Researcher: The target is a MYND-type domain-containing protein from Aphanomyces.

Target sequence: MEVCGHPLCVEAGTKTCSRCHVRRYCSRECQASDWKAHKPVCAARQPRWHERIPRTRVYERFVVSFQLRVEDEYVFGGEMVGTYGEQTGGEPCAPQFMAYVQLAKAKSVLPSDWTDEDDRQLMQLASGAIHSAIEQSDVVTRFGYGEQLVLRALAETIVGPLGQWVDKY

Starting minibinder: MSRYLRRIFRELAEEYPEQMERFLEEVPHLRSVADFADWLAENGLDDPAQDPNSPASLFYDLWGYYQSRYRRR

Structure prediction before any mutation:
Amino acid sequence: MEVCGHPLCVEAGTKTCSRCHVRRYCSRECQASDWKAHKPVCAARQPRWHERIPRTRVYERFVVSFQLRVEDEYVFGGEMVGTYGEQTGGEPCAPQFMAYVQLAKAKSVLPSDWTDEDDRQLMQLASGAIHSAIEQSDVVTRFGYGEQLVLRALAETIVGPLGQWVDKY
Amino acid sequence: MSRYLRRIFRELAEEYPEQMERFLEEVPHLRSVADFADWLAENGLDDPAQDPNSPASLFYDLWGYYQSRYRRR
């Protein structure tokens, strides 16, 4: 077992940084006290949201970023986009998701080798899923702790800070 | 502010008073998810035990509320 990454600690590093998945810590306290030193190395070690995973799992994560953002807009601002908007007479989910995909392409957040086949597969997966929102706890259960922040950052890159997506409509 | 958000505000202020005080001072400057994530790490609020009801999850909900209000101005 590797030793805790905090330079003054000799305990076993039983836990792994949820962001880079490399640096080990014995405890939350050691992780926090090490963060200022670890942060630049952590950022350099973080794969992009789509890297090092099978393409079929990339589609799933991308769709979940939309679903999580829809829930965040509702919970924090009372804004009804996605399924919440559709259920109350607003724009259907499919056009909203298609716009989200186009913004993602404009922001260059998709894999650089993304093709029309990827679009077709993405839309097929999305067609059922976009009619529901997803909570942070579901993201953690499905993809692991830390992924909820990764996918939230992805959505923020695509549609802007919370509240700005609704203003565009 | 919703009933839910008021409840978690009270819970965090009671259970994590020092972190709540720092949060309220810094939240206007936490402009992105990345900034908020750094704040969590700096304050020992990252949850390596993967608890979705952790203080990190509750602080995110408050942060999301303040961001939606600041951004809409």

Modeller: All structures and binding outcomes here are computed, and none has been measured.

Researcher: What does p.Ala37Gln + p.Tyr65Gln do to the binder's affinity?

Modeller: It lowers predicted affinity. The backbone of binder Ala37, in helix 3, hydrogen-bonds to target Arg19, while Tyr65, in helix 4, grazes target Phe76. The mutant has no reliable placement, and neither mutation can be singled out.

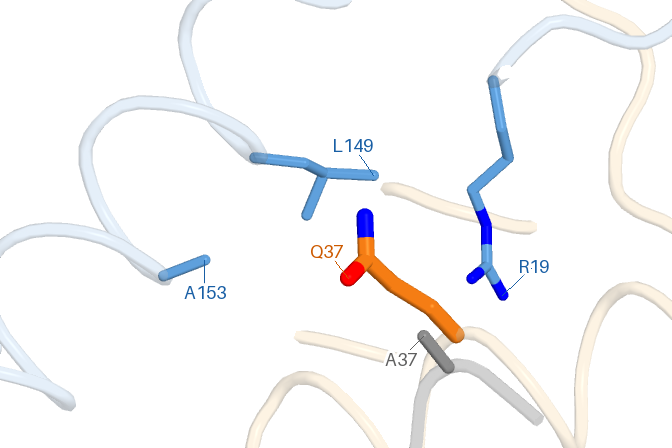
Position 37 in p.Ala37Gln, near target Arg19, Leu149 and Ala153, with the old side chain gray, the new orange and the target blue. In every panel, a dashed line is a polar contact in that particular model; only those that persist from model to model count as bonds in the text.

Researcher: How does p.Glu42Leu + p.Gln67Lys alter recognition of the target?

Modeller: Predicted recognition worsens. Binder Glu42 rests against target Trp35, and Gln67 has no lasting partner. Leucine might seem suited to an aromatic neighbour, but this pair leaves the docking uncertain.

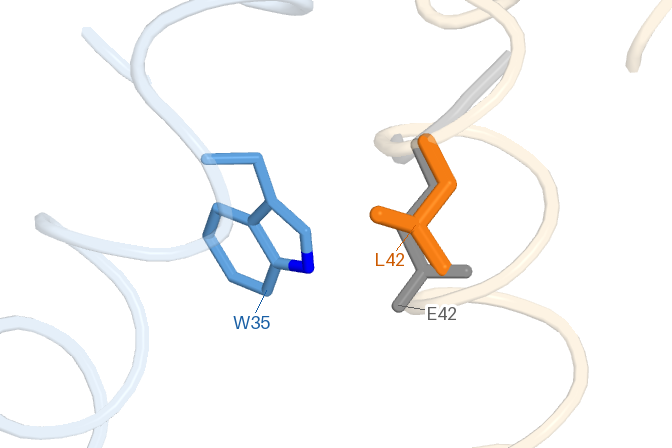
The p.Glu42Leu mutation beside target Trp35, overlaid on the parent's pose.

Researcher: Is p.Ala37Gly + p.Arg69Gln deleterious to binding?

Modeller: Yes, it is predicted to be, and no clear pose emerges. Glycine keeps the backbone that bonds to target Arg19 but may loosen helix 3. Binder Arg69 has no stable target contact, though its replacement could also matter.

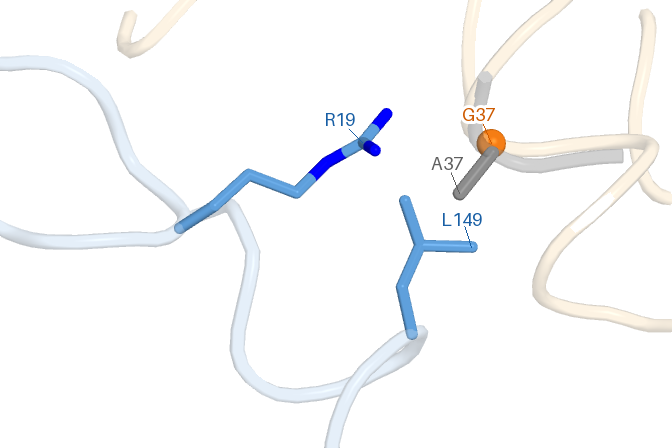
The p.Ala37Gly mutation near target Arg19 and Leu149.

Researcher: Should I expect p.Val33Ala + p.Trp63Ser to boost binding?

Modeller: No, expect a decline, with no dependable pose. Binder Val33 nestles against target Arg152, Ala153 and Glu156, and its backbone bonds to Glu156. Alanine would fill less of that space. Trp63 makes no consistent target contact but may support the binder's fold.

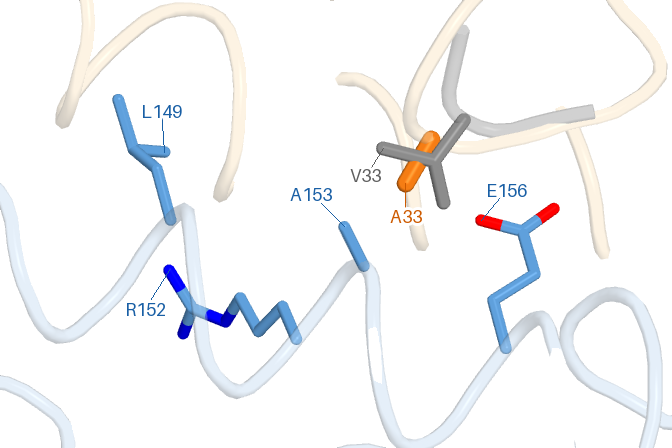
The p.Val33Ala mutation near target Leu149, Arg152, Ala153 and Glu156.

Researcher: What does p.Arg31Tyr do to affinity?

Modeller: It lowers predicted affinity and leaves the placement unresolved. Binder Arg31, in a loop, only brushes target Glu156. Its positive charge may help near that acid, but so faint a contact explains little.

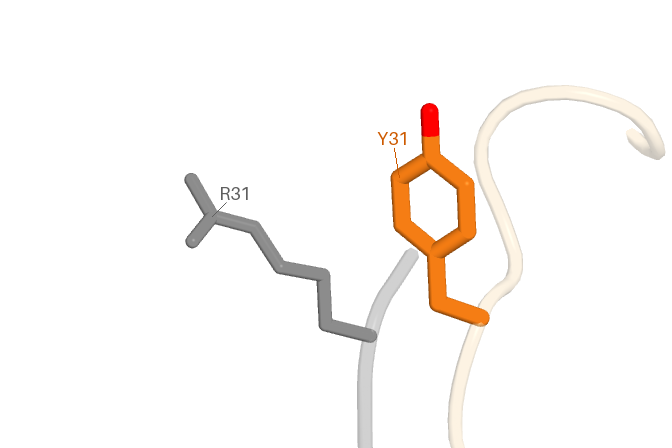
The p.Arg31Tyr mutation, with no target residue close enough to draw.

Researcher: How does p.Asp61Ile + p.Gln67Tyr alter recognition?

Modeller: Modelled recognition worsens. Binder Asp61 lies against target Phe76, while Gln67 has no regular partner. Making both helix 4 positions more hydrophobic gives no convincing complex, and their effects cannot be separated.

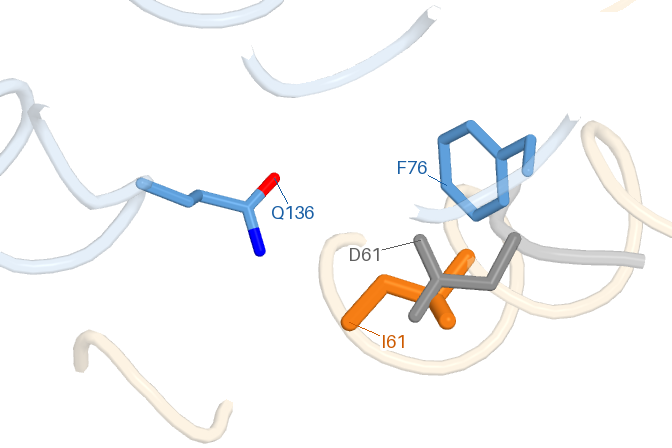
The p.Asp61Ile mutation near target Phe76 and Gln136.

Researcher: Is p.Asp38Gln deleterious?

Modeller: Yes, in the prediction. Binder Asp38, in helix 3, forms salt bridges with target Arg19 and Lys39. Neutral glutamine cannot form them, which may explain why the mutant finds no clear position.

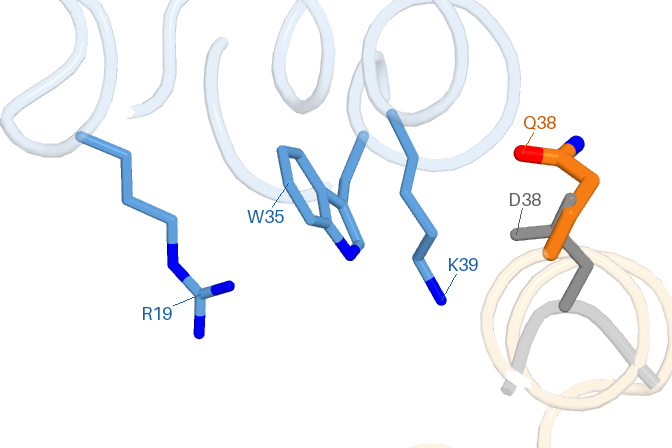
The p.Asp38Gln mutation near target Arg19, Trp35 and Lys39.

Researcher: Should I expect p.Asp38Phe to boost binding?

Modeller: No, expect a decline, again without a trustworthy pose. An aromatic ring substitutes no better than an amide in this respect, suggesting that target Arg19 and Lys39 want a negative charge here.

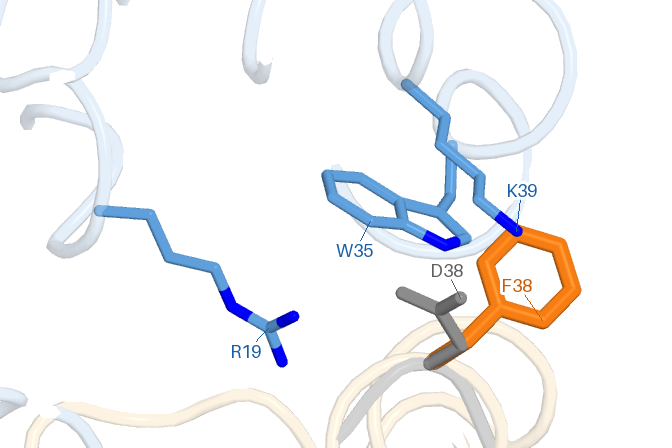
The p.Asp38Phe mutation near target Arg19, Trp35 and Lys39, overlaid on the parent's pose.

Researcher: What does p.Ser68Glu do to affinity?

Modeller: Predicted affinity falls, and the docking becomes doubtful. Binder Ser68, in helix 4, skims target Phe76 and Gly77. A longer, charged side chain may not fit there.

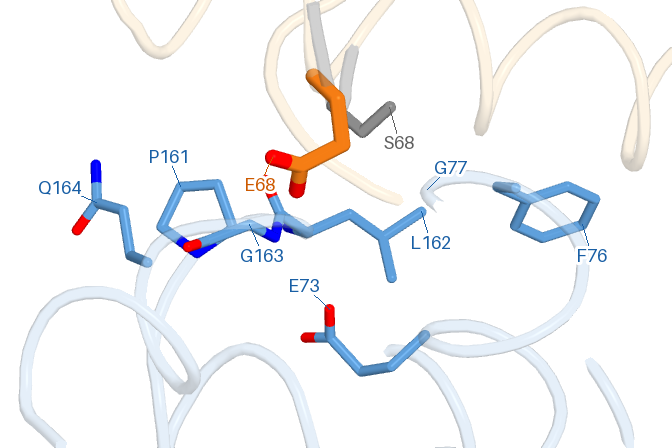
The p.Ser68Glu mutation near target Glu73, Phe76, Gly77 and Leu162, overlaid on the parent's pose.

Researcher: How does p.Glu42Asn alter recognition?

Modeller: Predicted recognition worsens, with no settled pose. Asparagine, like the leucine tried earlier, is shorter than binder Glu42 and uncharged, so either reach toward target Trp35 or charge may matter.

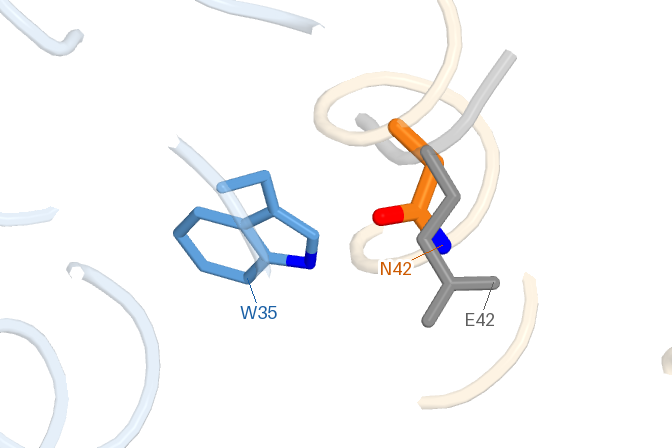
The p.Glu42Asn mutation beside target Trp35.

Researcher: Is p.Tyr60Val deleterious?

Modeller: Yes, the prediction is unfavorable and the placement uncertain. Binder Tyr60, in helix 4, hydrogen-bonds to target Asp72 and Arg152 and leans on Phe76 and Arg152. Valine has neither the hydroxyl nor the ring, and probably cannot do either job.

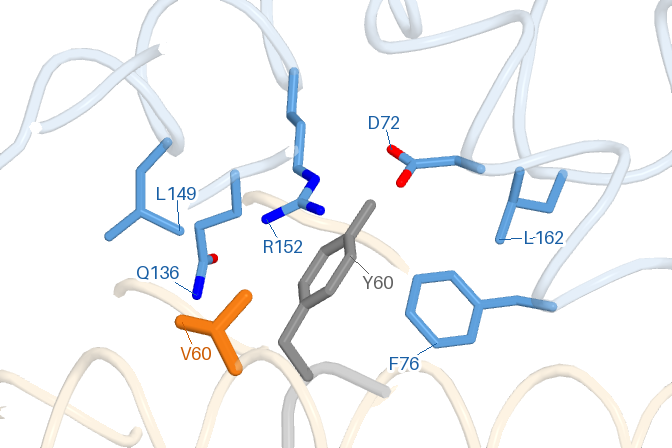
The p.Tyr60Val mutation near target Asp72, Phe76 and Arg152.

Researcher: Should I expect p.Val33Arg + p.Tyr65Met to boost binding?

Modeller: No, expect a decline, without a credible pose. Arginine would put a long, positive chain where binder Val33 meets target Arg152, risking crowding and repulsion. Binder Tyr65 also loses its ring near target Phe76, so the cause is ambiguous.

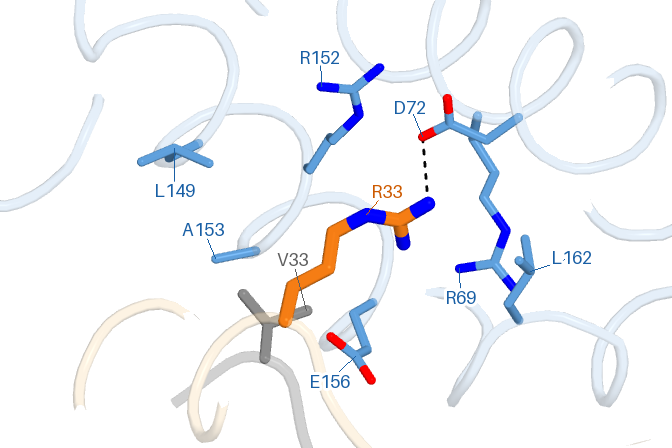
The p.Val33Arg mutation near target Leu149, Arg152, Ala153 and Glu156.

Researcher: What does p.Arg71Asn do to affinity?

Modeller: It raises predicted affinity greatly. Binder Arg71, at the end of helix 4, lies against target Pro161. Asn71 instead hydrogen-bonds to the backbone of target Leu162 and touches Leu162 and Gln164, so a short amide seems to suit this loop. Binder Val33 and Gln50 also gain contacts with target Leu149 and Val140, respectively. This mutant becomes the parent sequence for what follows.

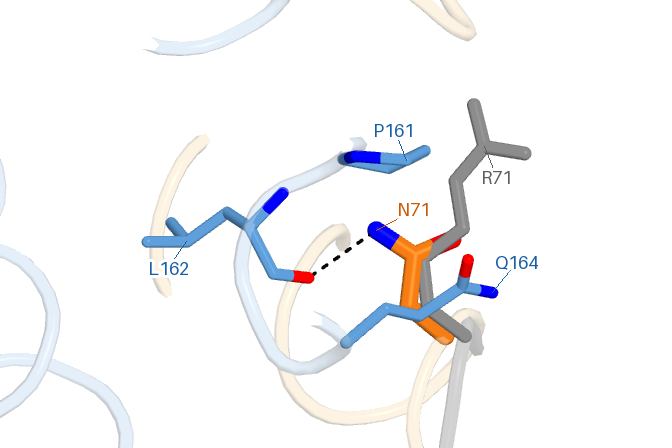
The p.Arg71Asn mutation near target Pro161, Leu162 and Gln164.

Researcher: How does p.Pro48Phe alter recognition?

Modeller: Predicted recognition worsens. Binder Pro48, in a loop, rests on target Tyr145, whereas Phe48 meets target Lys15, Tyr25, Ser27, Arg28 and Gln31. Binder Asp47 and Ala49 gain backbone bonds to target Ser18 and Thr16, and binder Asp51 pairs with target Arg28. However, binder Gln50 leaves target Val140, and binder Ser57 loses its bond to target Gln136. The rearrangement apparently costs more than it gains, and the parent sequence stays.

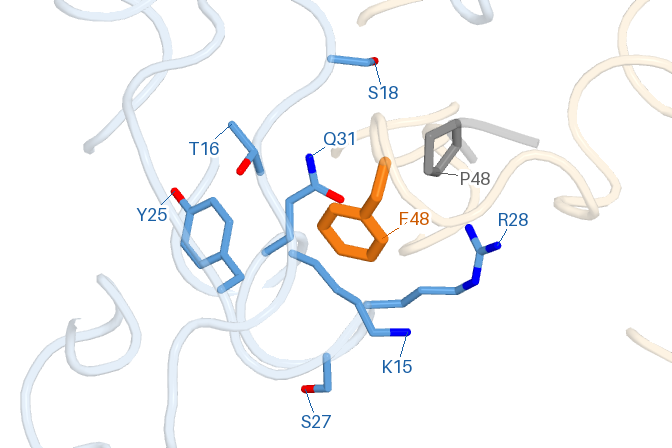
The p.Pro48Phe mutation near target Lys15, Tyr25, Arg28 and Gln31, with the old binder overlaid on the new pose.

Researcher: Is p.Ala56Asp deleterious?

Modeller: No, it is predicted to be advantageous. Binder Ala56, in helix 4, hardly reaches target Tyr145, while Asp56 presses against it and forms a hydrogen bond. A carboxylate is a good partner for a tyrosine hydroxyl, which plausibly outweighs binder Gln50 losing target Val140. The mutation joins the parent sequence.

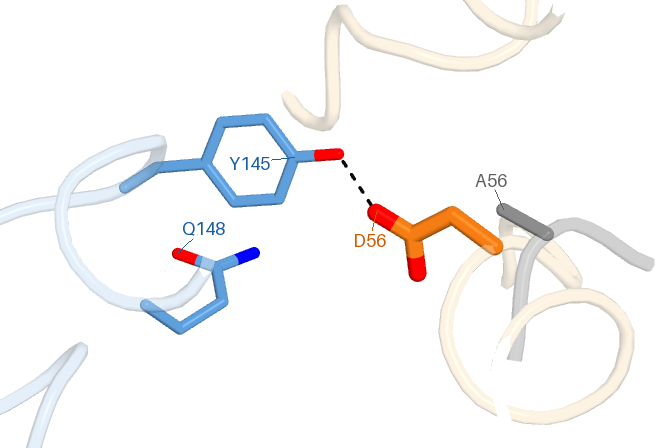
The p.Ala56Asp mutation near target Tyr145 and Gln148.

Researcher: Should I expect p.Ser32Asp + p.Asp46Glu to boost binding?

Modeller: No, expect a steep decline and no reliable pose. Binder Ser32 sits at the edge of target Glu156, where a new acid could be repelled. Binder Asp46 bonds to target Gln31 and, through its backbone, to Ser18, a geometry that a longer side chain could upset. Either loop mutation may be responsible, and neither is kept.

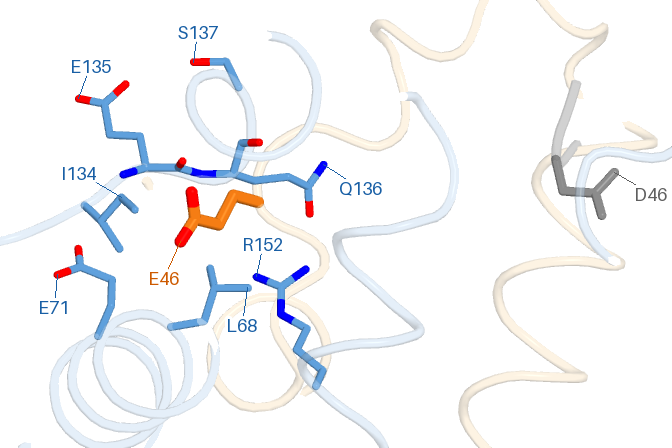
The p.Asp46Glu mutation near target Glu135, Gln136 and Ser137, overlaid on the parent's pose.

Researcher: What does p.Pro48Leu + p.Gly64Ala do to affinity?

Modeller: It raises predicted affinity. Binder position 48 moves from target Tyr145 to Lys15, Tyr25 and Gln31, part of the patch phenylalanine reached. Binder Gly64 only grazes target Phe76 and Leu162, while Ala64 sets a methyl against Phe76 and may steady helix 4. Binder Ala37 gains packing on target Arg19, and binder Asp46 bonds to target Ser18's backbone. Binder Tyr60 and Gln67 lose contact with target Phe76 and Leu162, respectively. Both mutations are kept, though neither can be credited alone.

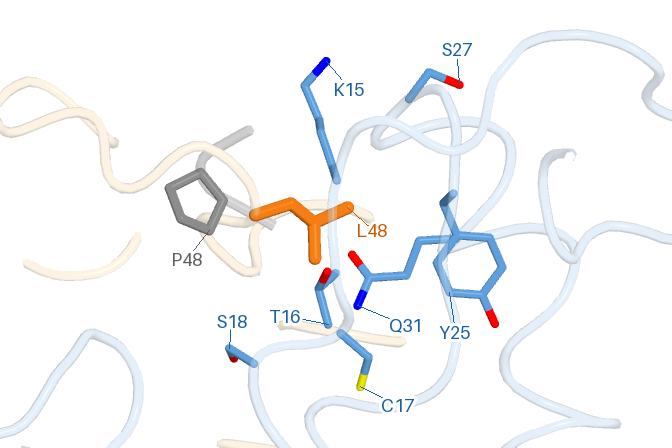
The p.Pro48Leu mutation near target Lys15, Tyr25 and Gln31, with the old binder overlaid on the new pose.

Researcher: Which design is best overall?

Modeller: The one carrying p.Pro48Leu + p.Ala56Asp + p.Gly64Ala + p.Arg71Asn. It is predicted to bind far better than the start, with a confidently modelled interface.

Final sequence: MSRYLRRIFRELAEEYPEQMERFLEEVPHLRSVADFADWLAENGLDDLAQDPNSPDSLFYDLWAYYQSRYNRR

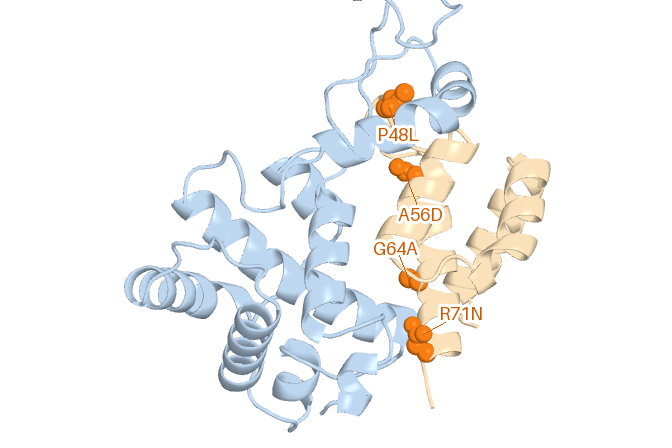
The final complex, with the target pale blue, the binder pale orange and side chains that differ from the start as orange spheres.

Researcher: What does this target want from a binder?

Modeller: In binder helix 3, the predictions favor a compact hydrophobic residue at 33 against target Leu149 and Ala153, an acid at 38 for target Arg19 and Lys39, and glutamate at 42 beside target Trp35. In helix 4, they favor aspartate at 56 for target Tyr145, tyrosine at 60 for target Asp72 and Arg152, and asparagine at 71 for the backbone of target Leu162.

Leucine at binder 48 with alanine at 64 is favored as a pair. The support for keeping Val33 and Asp46 also comes from double mutants, so it is less certain.

The predictions argue against removing the charge at binder 38, shortening 42 or 60, replacing Arg31 with tyrosine, or placing glutamate at 68. They also disfavor phenylalanine at 48, where new contacts come with losses elsewhere.